# Side-chain requirements of a minibinder against a YkgJ family protein

The target was a YkgJ family cysteine cluster protein from Acidobacteriota.

Target sequence: MITDLVQIKLLGEKKRDENQRFRKHMKARHHSDRILRRIGEEVEAQIDCLQCANCCRVATAKLNERDVERLAKHLRIKPARFLADFTEKSEEEGLILKRDRKTGCVFLHGNECTVYDARPESCQKFPHIVRGNGSIASRMWEFVDRACYCPIVYNSLEAFKDELKFQR

Starting minibinder sequence: QQQPSSSSSEFDELLARIEALIDDFERRAAAGDDDADEDFRVRALKLFAEYSPLFRGDPEYHDLFRAFMDRQ

Computed backbone of the complex, before any changes:
């Protein structure tokens, strides 16, 4: 299990071509999505996201209306004030938490999400291996990128390669 | 990416700016300004967000933020 974020970035970037070959390997072979999701659950259980928070630095946090209500209540401000001061519009994703391109999510303080107990639904489900819609194979295109910054994704792909007897 | 974490000058600046926000809140609250508390919370949250990249993993910064969140 590799959890050091410098190593994850180095190894994830180094293995982009390998992970694209693995994506093709998965499409060419029969496999159990249930078994892969169970492996993903086991990897996720071993990684403390409260200590990591790297998705808060590199990924967007999509918001639905219930997320806005929950976060505004958590911060003890009005929803309209929350929308005005802590959100922005993304052409691709709609309403997202405000973020800086270099430093990440507005609620990332150091290595900690300061609104962890009220996290958006999209953050609760990240990296979407276990909780994503559709088969893991059909979603592999997004995991190649996420393996460069998320230890859950990186280690899940390595475990999937072992399960599926992938030649590295 | 080497950040100057726990730099005393940046941390002292943060403390001074937080104290200024508290002073503003107290003056406005004493004057009966019903928006004082909400404005204080929003401004302080933005201020912590501004400084947080400098103090990644710093326990003193974390304790300061927790004290702020628990103040109300």
């Amino acid at each position: 299990m590799i959890t050091d974020l410098v190593q994850i970035k180095l190894l994830g970037e180094k293995k982009r071509d390998e992970n694209q070959r693995f994506r093709k390997h998965m499409k060419a072979r029969h496999h159990s999505d249930r078994i892969l999701r169970r492996i993903g659950e086991e990897v996720e259980a071993q990684i403390d996201c409260l200590q990591c928070a790297n998705c808060c630095r590199v990924a967007t946090a999509k918001l639905n209306e219930r997320d806005v209500e929950r976060l505004a209540k958590h911060l003890r401000i009005k929803p309209a004030r929350f929308l005005a001061d802590f959100t922005e519009k993304s052409e691709e994703e709609g309403l997202i938490l405000k973020r800086d391109r270099k430093t990440g999510c507005v609620f990332l303080h150091g290595n900690e999400c300061t609104v962890y107990d009220a996290r958006p639904e999209s953050c609760q489900k990240f990296p979407h291996i276990v909780r994503g819609n559709g088969s893991i194979a059909s979603r592999m295109w997004e995991f190649v990128d996420r393996a460069c910054y998320c230890p859950i994704v990186y280690n899940s792909l390595e475990a999937f390669k072992d399960e599926l007897k992938f030649q590295r | 990416q080497q950040q100057p974490s726990s730099s005393s000058s940046e941390f002292d600046e943060l403390l001074a700016r937080i104290e200024a926000l508290i002073d503003d809140f107290e003056r406005r609250a004493a004057a009966g300004d019903d928006d004082a508390d909400e404005d204080f919370r929003v401004r302080a949250l933005k201020l912590f967000a501004e400084y947080s990249p400098l103090f990644r993993g710093d326990p003193e910064y974390h304790d300061l933020f927790r004290a702020f969140m628990d103040r109300q």

All structures and binding outcomes described here were computational estimates, and none was measured experimentally.

## The second helix and its neighbouring segments

After V42Y, in the binder's second helix, the predicted affinity for the target was higher than that of the starting design. Val42 had rested against target Ile77, Arg81, Asp85 and Phe86. Tyr42 stayed against Arg81 and Asp85 and added a hydrogen bond to Asp85, which suggested that a ring bearing a hydroxyl suited this partly nonpolar, partly charged surface. This design became the template, the running best on which further edits were made.

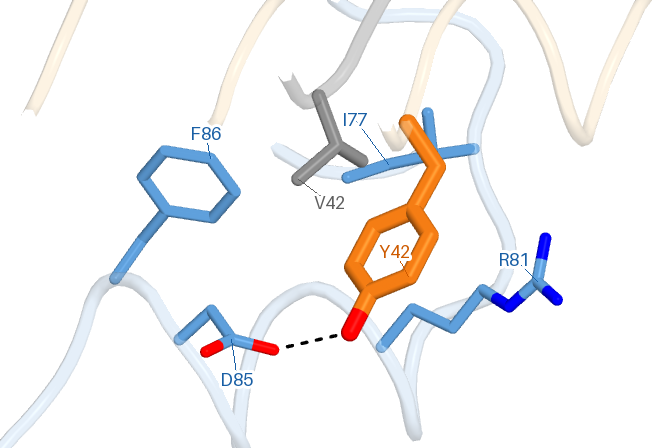
V42Y beside target Ile77, Arg81, Asp85 and Phe86, with the old side chain in gray, the new one in orange and target residues in blue. Here and below, any dashes link polar atoms that lie close in one sampled model; the description keeps to bonds found in a majority of the models.

With R43A/R56E/M69R, the modelled association with the target seemed to improve. Binder position 43 had no lasting contact before or after, and loop position 56 lay against target Thr103 in both forms. In the third helix, Met69 had touched target Leu75, whereas Arg69 formed a salt bridge with target Glu112. Binder Glu38 also gained a salt bridge to target Lys78. Better charge pairing was a plausible cause, although no edit could be credited individually. All three were carried into the template.

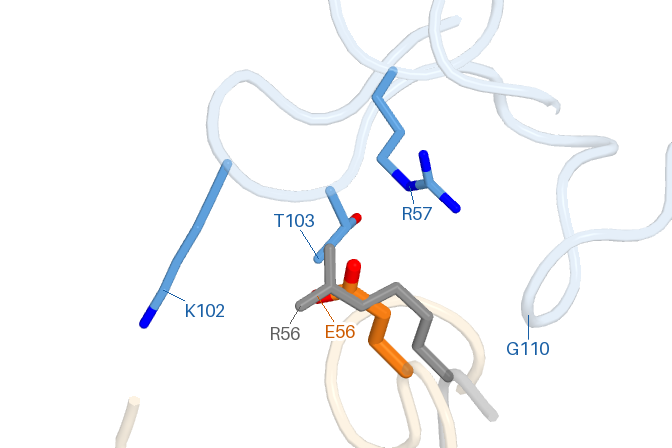
R56E, shown with target Arg57, Lys102, Thr103 and Gly110.

Introduced into this template, E38W/R41Q/K46F was a large setback for predicted binding. Binder Glu38 had formed salt bridges with target Lys78 and Arg81, Arg41 had hydrogen-bonded to the backbone of target Arg76, and Lys46 had leaned on target Asp85. The variant could not be placed reliably on the target, so its contacts were unknown. Removing these charged side chains from the second helix probably disrupted its polar fit, but their separate contributions were unresolved.

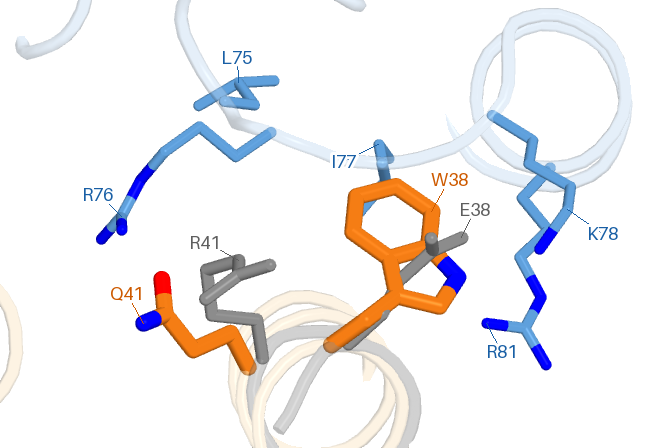
E38W and R41Q near target Arg76, Lys78 and Arg81, with the variant laid onto the template's pose.

Upon E38Q alone, the complex was predicted to form far less readily. Besides its salt bridges, Glu38 had contacted target Ile77 and hydrogen-bonded to the backbone of target Lys78; with Gln38, no dependable binding arrangement emerged. Glutamine has nearly the shape of glutamate and can still form hydrogen bonds, so the result pointed to the negative charge as the important property beside this basic patch.

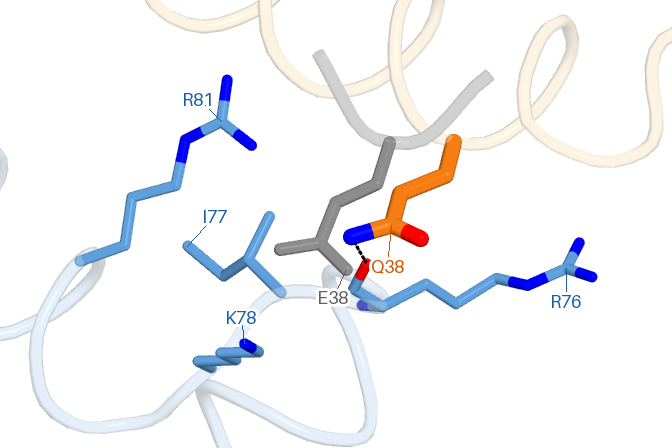
E38Q, shown with target Arg76, Ile77, Lys78 and Arg81.

After Y42R/S52L/H62I, the computed affinity was much lower. In the template, Tyr42 had been hydrogen-bonded to target Asp85, Ser52 had grazed target Leu108 and His109, and His62 had contacted target His109 and the backbone of Gly110. The variant's position on the target was uncertain. Arg42 may have been repelled by target Arg81, and an isoleucine side chain cannot replace histidine's hydrogen bonding, but neither explanation was tested in isolation.

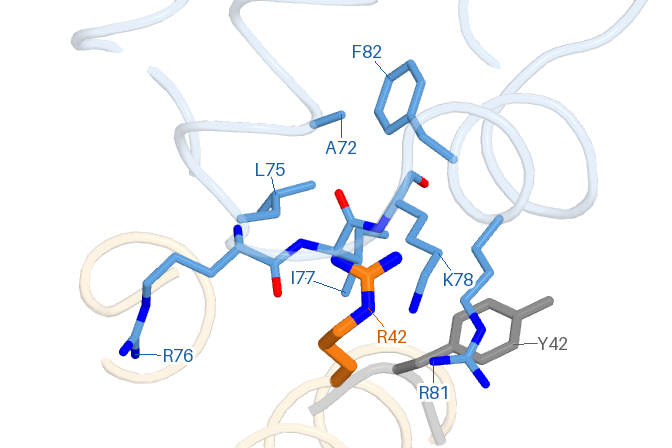
Y42R near target Leu75, Ile77, Lys78 and Arg81, with the variant superposed on the template's pose.

## The chain termini

With Q1D, the predicted association seemed to hold. Neither glutamine nor aspartate at the binder's amino terminus made a persistent contact with the target, so the added charge had no evident partner. The edit was not retained.

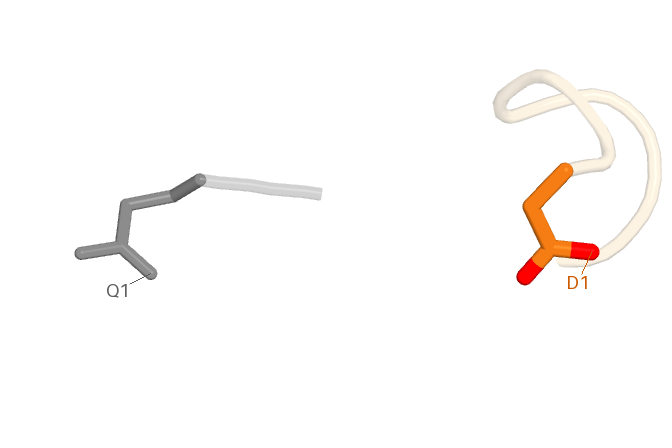
Q1D, with the old binder laid onto the new pose and no target residue close enough to be drawn.

Introduced at the opposite terminus, Q72W was a neutral change for modelled binding. Both Gln72 and Trp72 hydrogen-bonded to target Arg76 through the binder's backbone. That interaction required no particular side chain, and the indole ring added no contact of its own. The template kept Gln72.

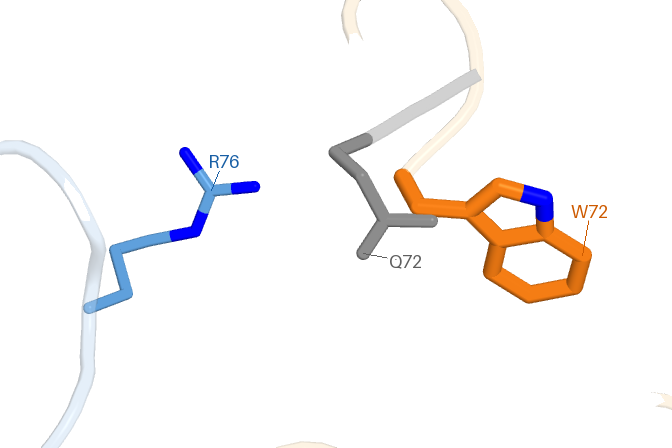
Q72W beside target Arg76.

## The target surface around Arg76 and Arg81

Upon Y42D, the complex was expected to form much less readily. Binder Tyr42 had covered target Ile77, Arg81, Asp85 and Phe86 while hydrogen-bonding to Asp85, and the aspartate variant yielded no trustworthy model of the complex. The short carboxylate presumably left the nonpolar surface uncovered and brought a like charge towards Asp85. Together with the design containing Y42R, this suggested that the site tolerated uncharged residues better than charges of either sign.

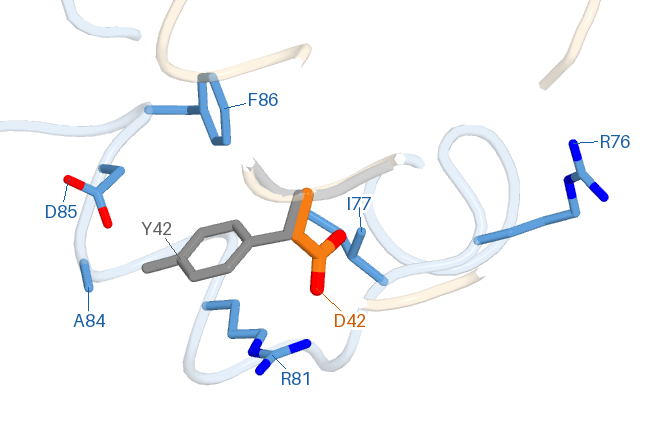
Y42D near target Ile77, Arg81, Asp85 and Phe86, with the variant laid onto the template's pose.

After E38F, the predicted affinity was far lower. The salt bridges from binder Glu38 to target Lys78 and Arg81 were unavailable to phenylalanine, and the variant's placement was too uncertain to assign new contacts. Aromatic rings can interact favourably with cations, but here a ring was apparently no substitute for a carboxylate.

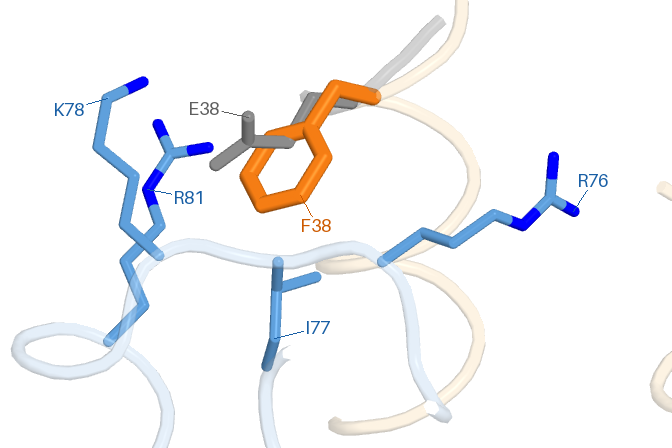
E38F near target Ile77, Lys78 and Arg81, with the variant superposed on the template's pose.

With E38M, the computed association seemed to deteriorate sharply. Methionine is flexible and might have preserved the contact that Glu38 made with target Ile77, yet no reliable binding geometry was obtained. Glutamine, phenylalanine, methionine and, in combination, tryptophan had thus all fared poorly at this position. They differ widely in size and polarity, which made their shared lack of negative charge the likeliest explanation.

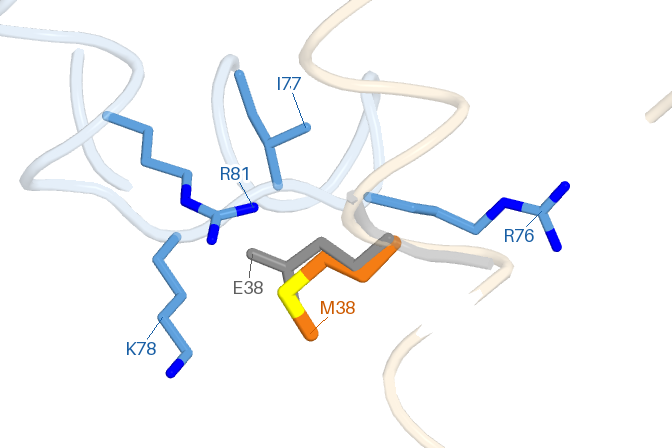
E38M, shown with target Arg76, Ile77, Lys78 and Arg81.

Introduced into the same template, Q72I was neutral for predicted binding. Ile72 retained the main-chain hydrogen bond to target Arg76 seen with glutamine and tryptophan. The similar behaviour of polar, aromatic and branched residues implied that this side chain contributed little, and the template was left unchanged.

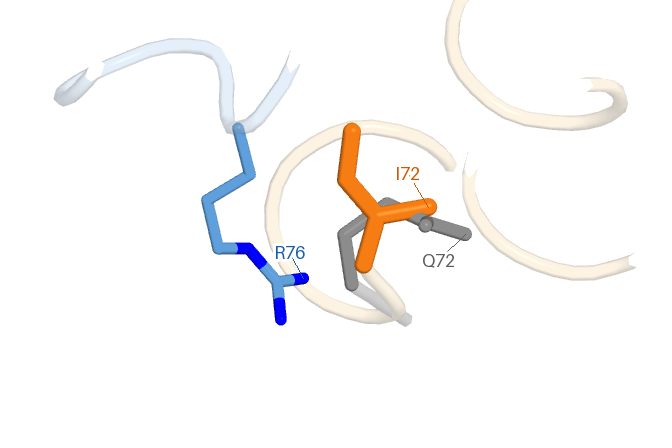
Q72I beside target Arg76.

## The target loop from Asp100 to Thr114 and the adjoining surface

Upon S52K, the complex was predicted to form more readily. Ser52, near the end of the binder's second helix, had only brushed target Leu108 and His109. Lys52 lay along target Val106 and Leu108 and hydrogen-bonded to the backbones of Thr103, Cys105 and Leu108. Binder Glu56 also gained a hydrogen bond to the backbone of target Gly110. Lysine appeared to suit this loop because its methylene groups could cover nonpolar side chains while its ammonium group reached carbonyl oxygens beyond the range of serine. This design became the template.

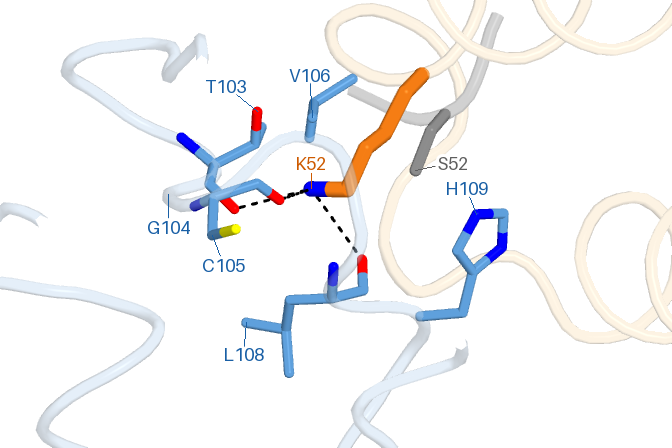
S52K among target Thr103, Cys105, Val106, Leu108 and His109.

After R41W/P53H/F65N, the modelled affinity was much lower. Trp41 still touched target Arg76 but lacked the hydrogen bonds that Arg41 had made to the backbones of target Leu75 and Arg76. His53 lost the proline's contact with target Asp100. Asn65 hydrogen-bonded to target His109, whereas Phe65 had rested against both His109 and Thr114. The salt bridge between binder Glu38 and target Lys78 also disappeared. The new contacts seemingly did not offset these losses, although the decline could not be assigned to any one edit.

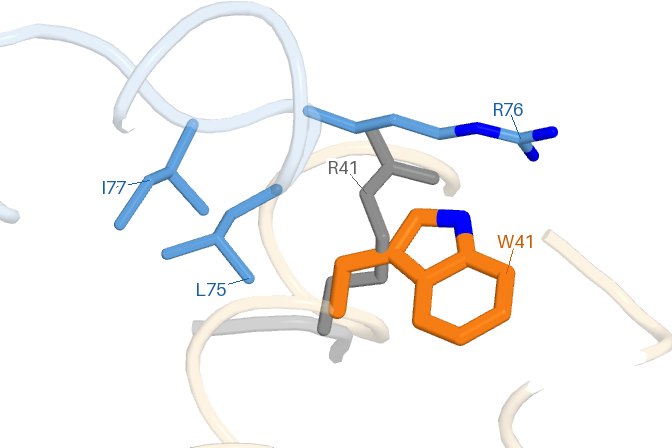
R41W, shown with target Leu75, Arg76 and Ile77.

With D37R, the predicted association seemed to hold. Binder Asp37 had made only marginal contact with target Arg76, and Arg37 had no consistent partner. A salt bridge appeared between binder Arg66 and target Glu112 without evident benefit, and the edit was not kept. Tolerance of a charge reversal directly beside Glu38 suggested that the need for an acid was specific to the position that engaged the basic patch.

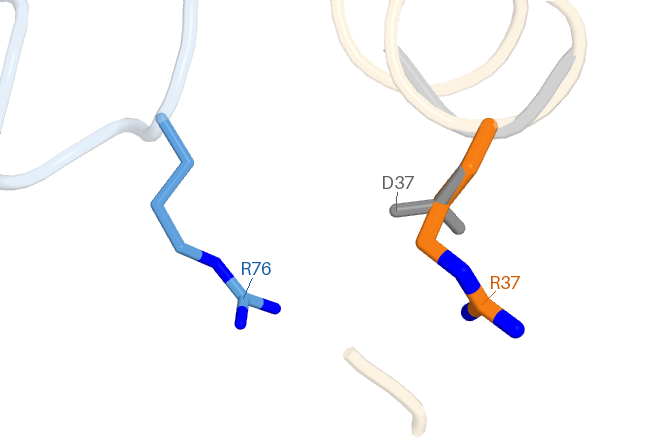
D37R beside target Arg76.

Introduced on its own, P53S was a setback for computed binding. Binder Pro53 had sat against target Asp100, whereas Ser53 scarcely reached Asp100 and Thr103. Binder Ala49 also lost contact with target Phe86, although Lys52 gained a hydrogen bond to target Thr103. The proline ring may have provided both a compact contact surface and a constraint on the end of the helix, a reading consistent with the design containing P53H. Pro53 was retained.

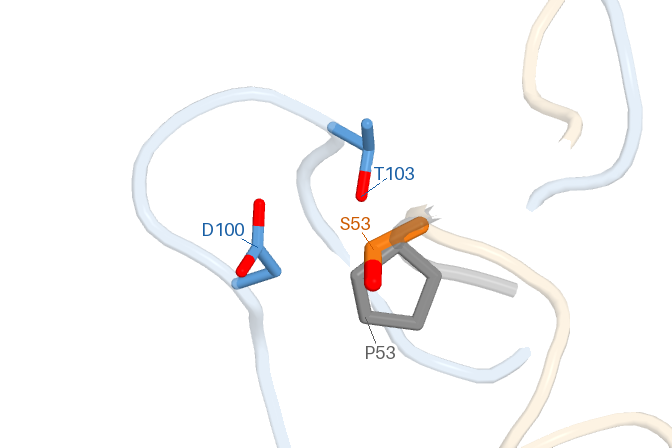
P53S, shown with target Asp100 and Thr103.

Upon L45F/Y61Q/R69W, the complex was expected to form far less readily. Phe45 contacted target Leu75 and Phe86, as Leu45 had, while Gln61 lost the tyrosine's contact with target His109. Trp69 exchanged the salt bridge to target Glu112 for packing against Leu75, Phe107, Thr114 and Val115. Elsewhere, binder Ala49 parted from target Phe86, and Glu56 lost its hydrogen bond to target Gly110. The added aromatic surface apparently failed to compensate, but the contacts did not reveal which edit mattered most. None was carried forward.

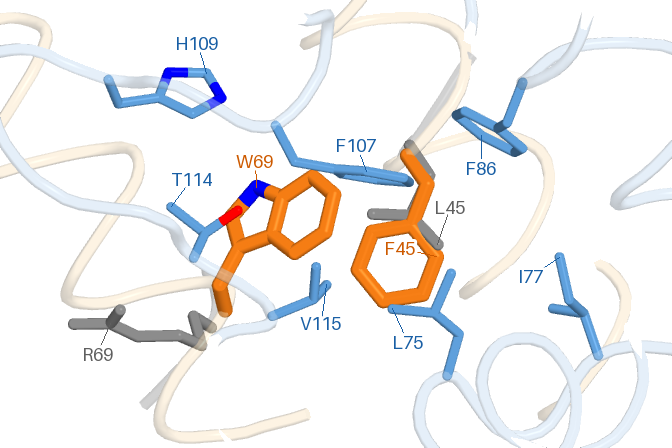
R69W and L45F among target Leu75, Phe86, Phe107, Thr114 and Val115.

## The interface as a whole

The best design overall carried V42Y/R43A/S52K/R56E/M69R. It was predicted to bind far better than the starting design, and its interface was modelled with confidence.

Final sequence: QQQPSSSSSEFDELLARIEALIDDFERRAAAGDDDADEDFRYAALKLFAEYKPLFEGDPEYHDLFRAFRDRQ

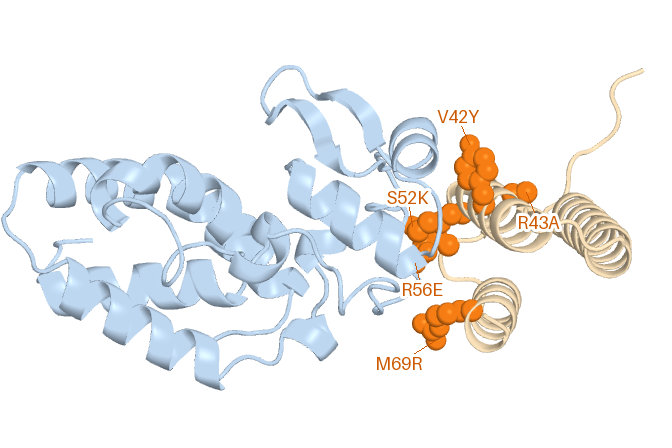
The whole final complex, with the target in pale blue, the binder in pale orange and side chains that differ from the start as orange spheres.

The predictions favoured a binder whose second helix joined two regions of the target. Against the stretch from Leu75 to Phe86, they favoured a negatively charged glutamate at binder position 38, paired with target Lys78 and Arg81, and a tyrosine at position 42, covering nonpolar surface and hydrogen-bonding to target Asp85. Against the target loop, they favoured a lysine at position 52, long enough to reach the backbone, and a proline at position 53. Each of these preferences was supported by a single edit.

The evidence for the surrounding binder positions was less direct, since it came from contacts and combined edits. The preferred arrangement had Arg41 donating hydrogen bonds to the target backbone and Leu45 lying on target Leu75 and Phe86. The rings of Tyr61, His62 and Phe65 gathered around target His109, Glu56 met the backbone of target Gly110, and Arg69 paired with target Glu112.

The predictions argued against neutralising position 38, placing a charge, particularly aspartate, at position 42, or giving up Pro53. They also disfavoured the combined edits that exchanged charged interface residues for bulky aromatics. The edits tested at positions 1, 37 and 72 made little difference to expected binding, which marked those positions as the more tolerant ones.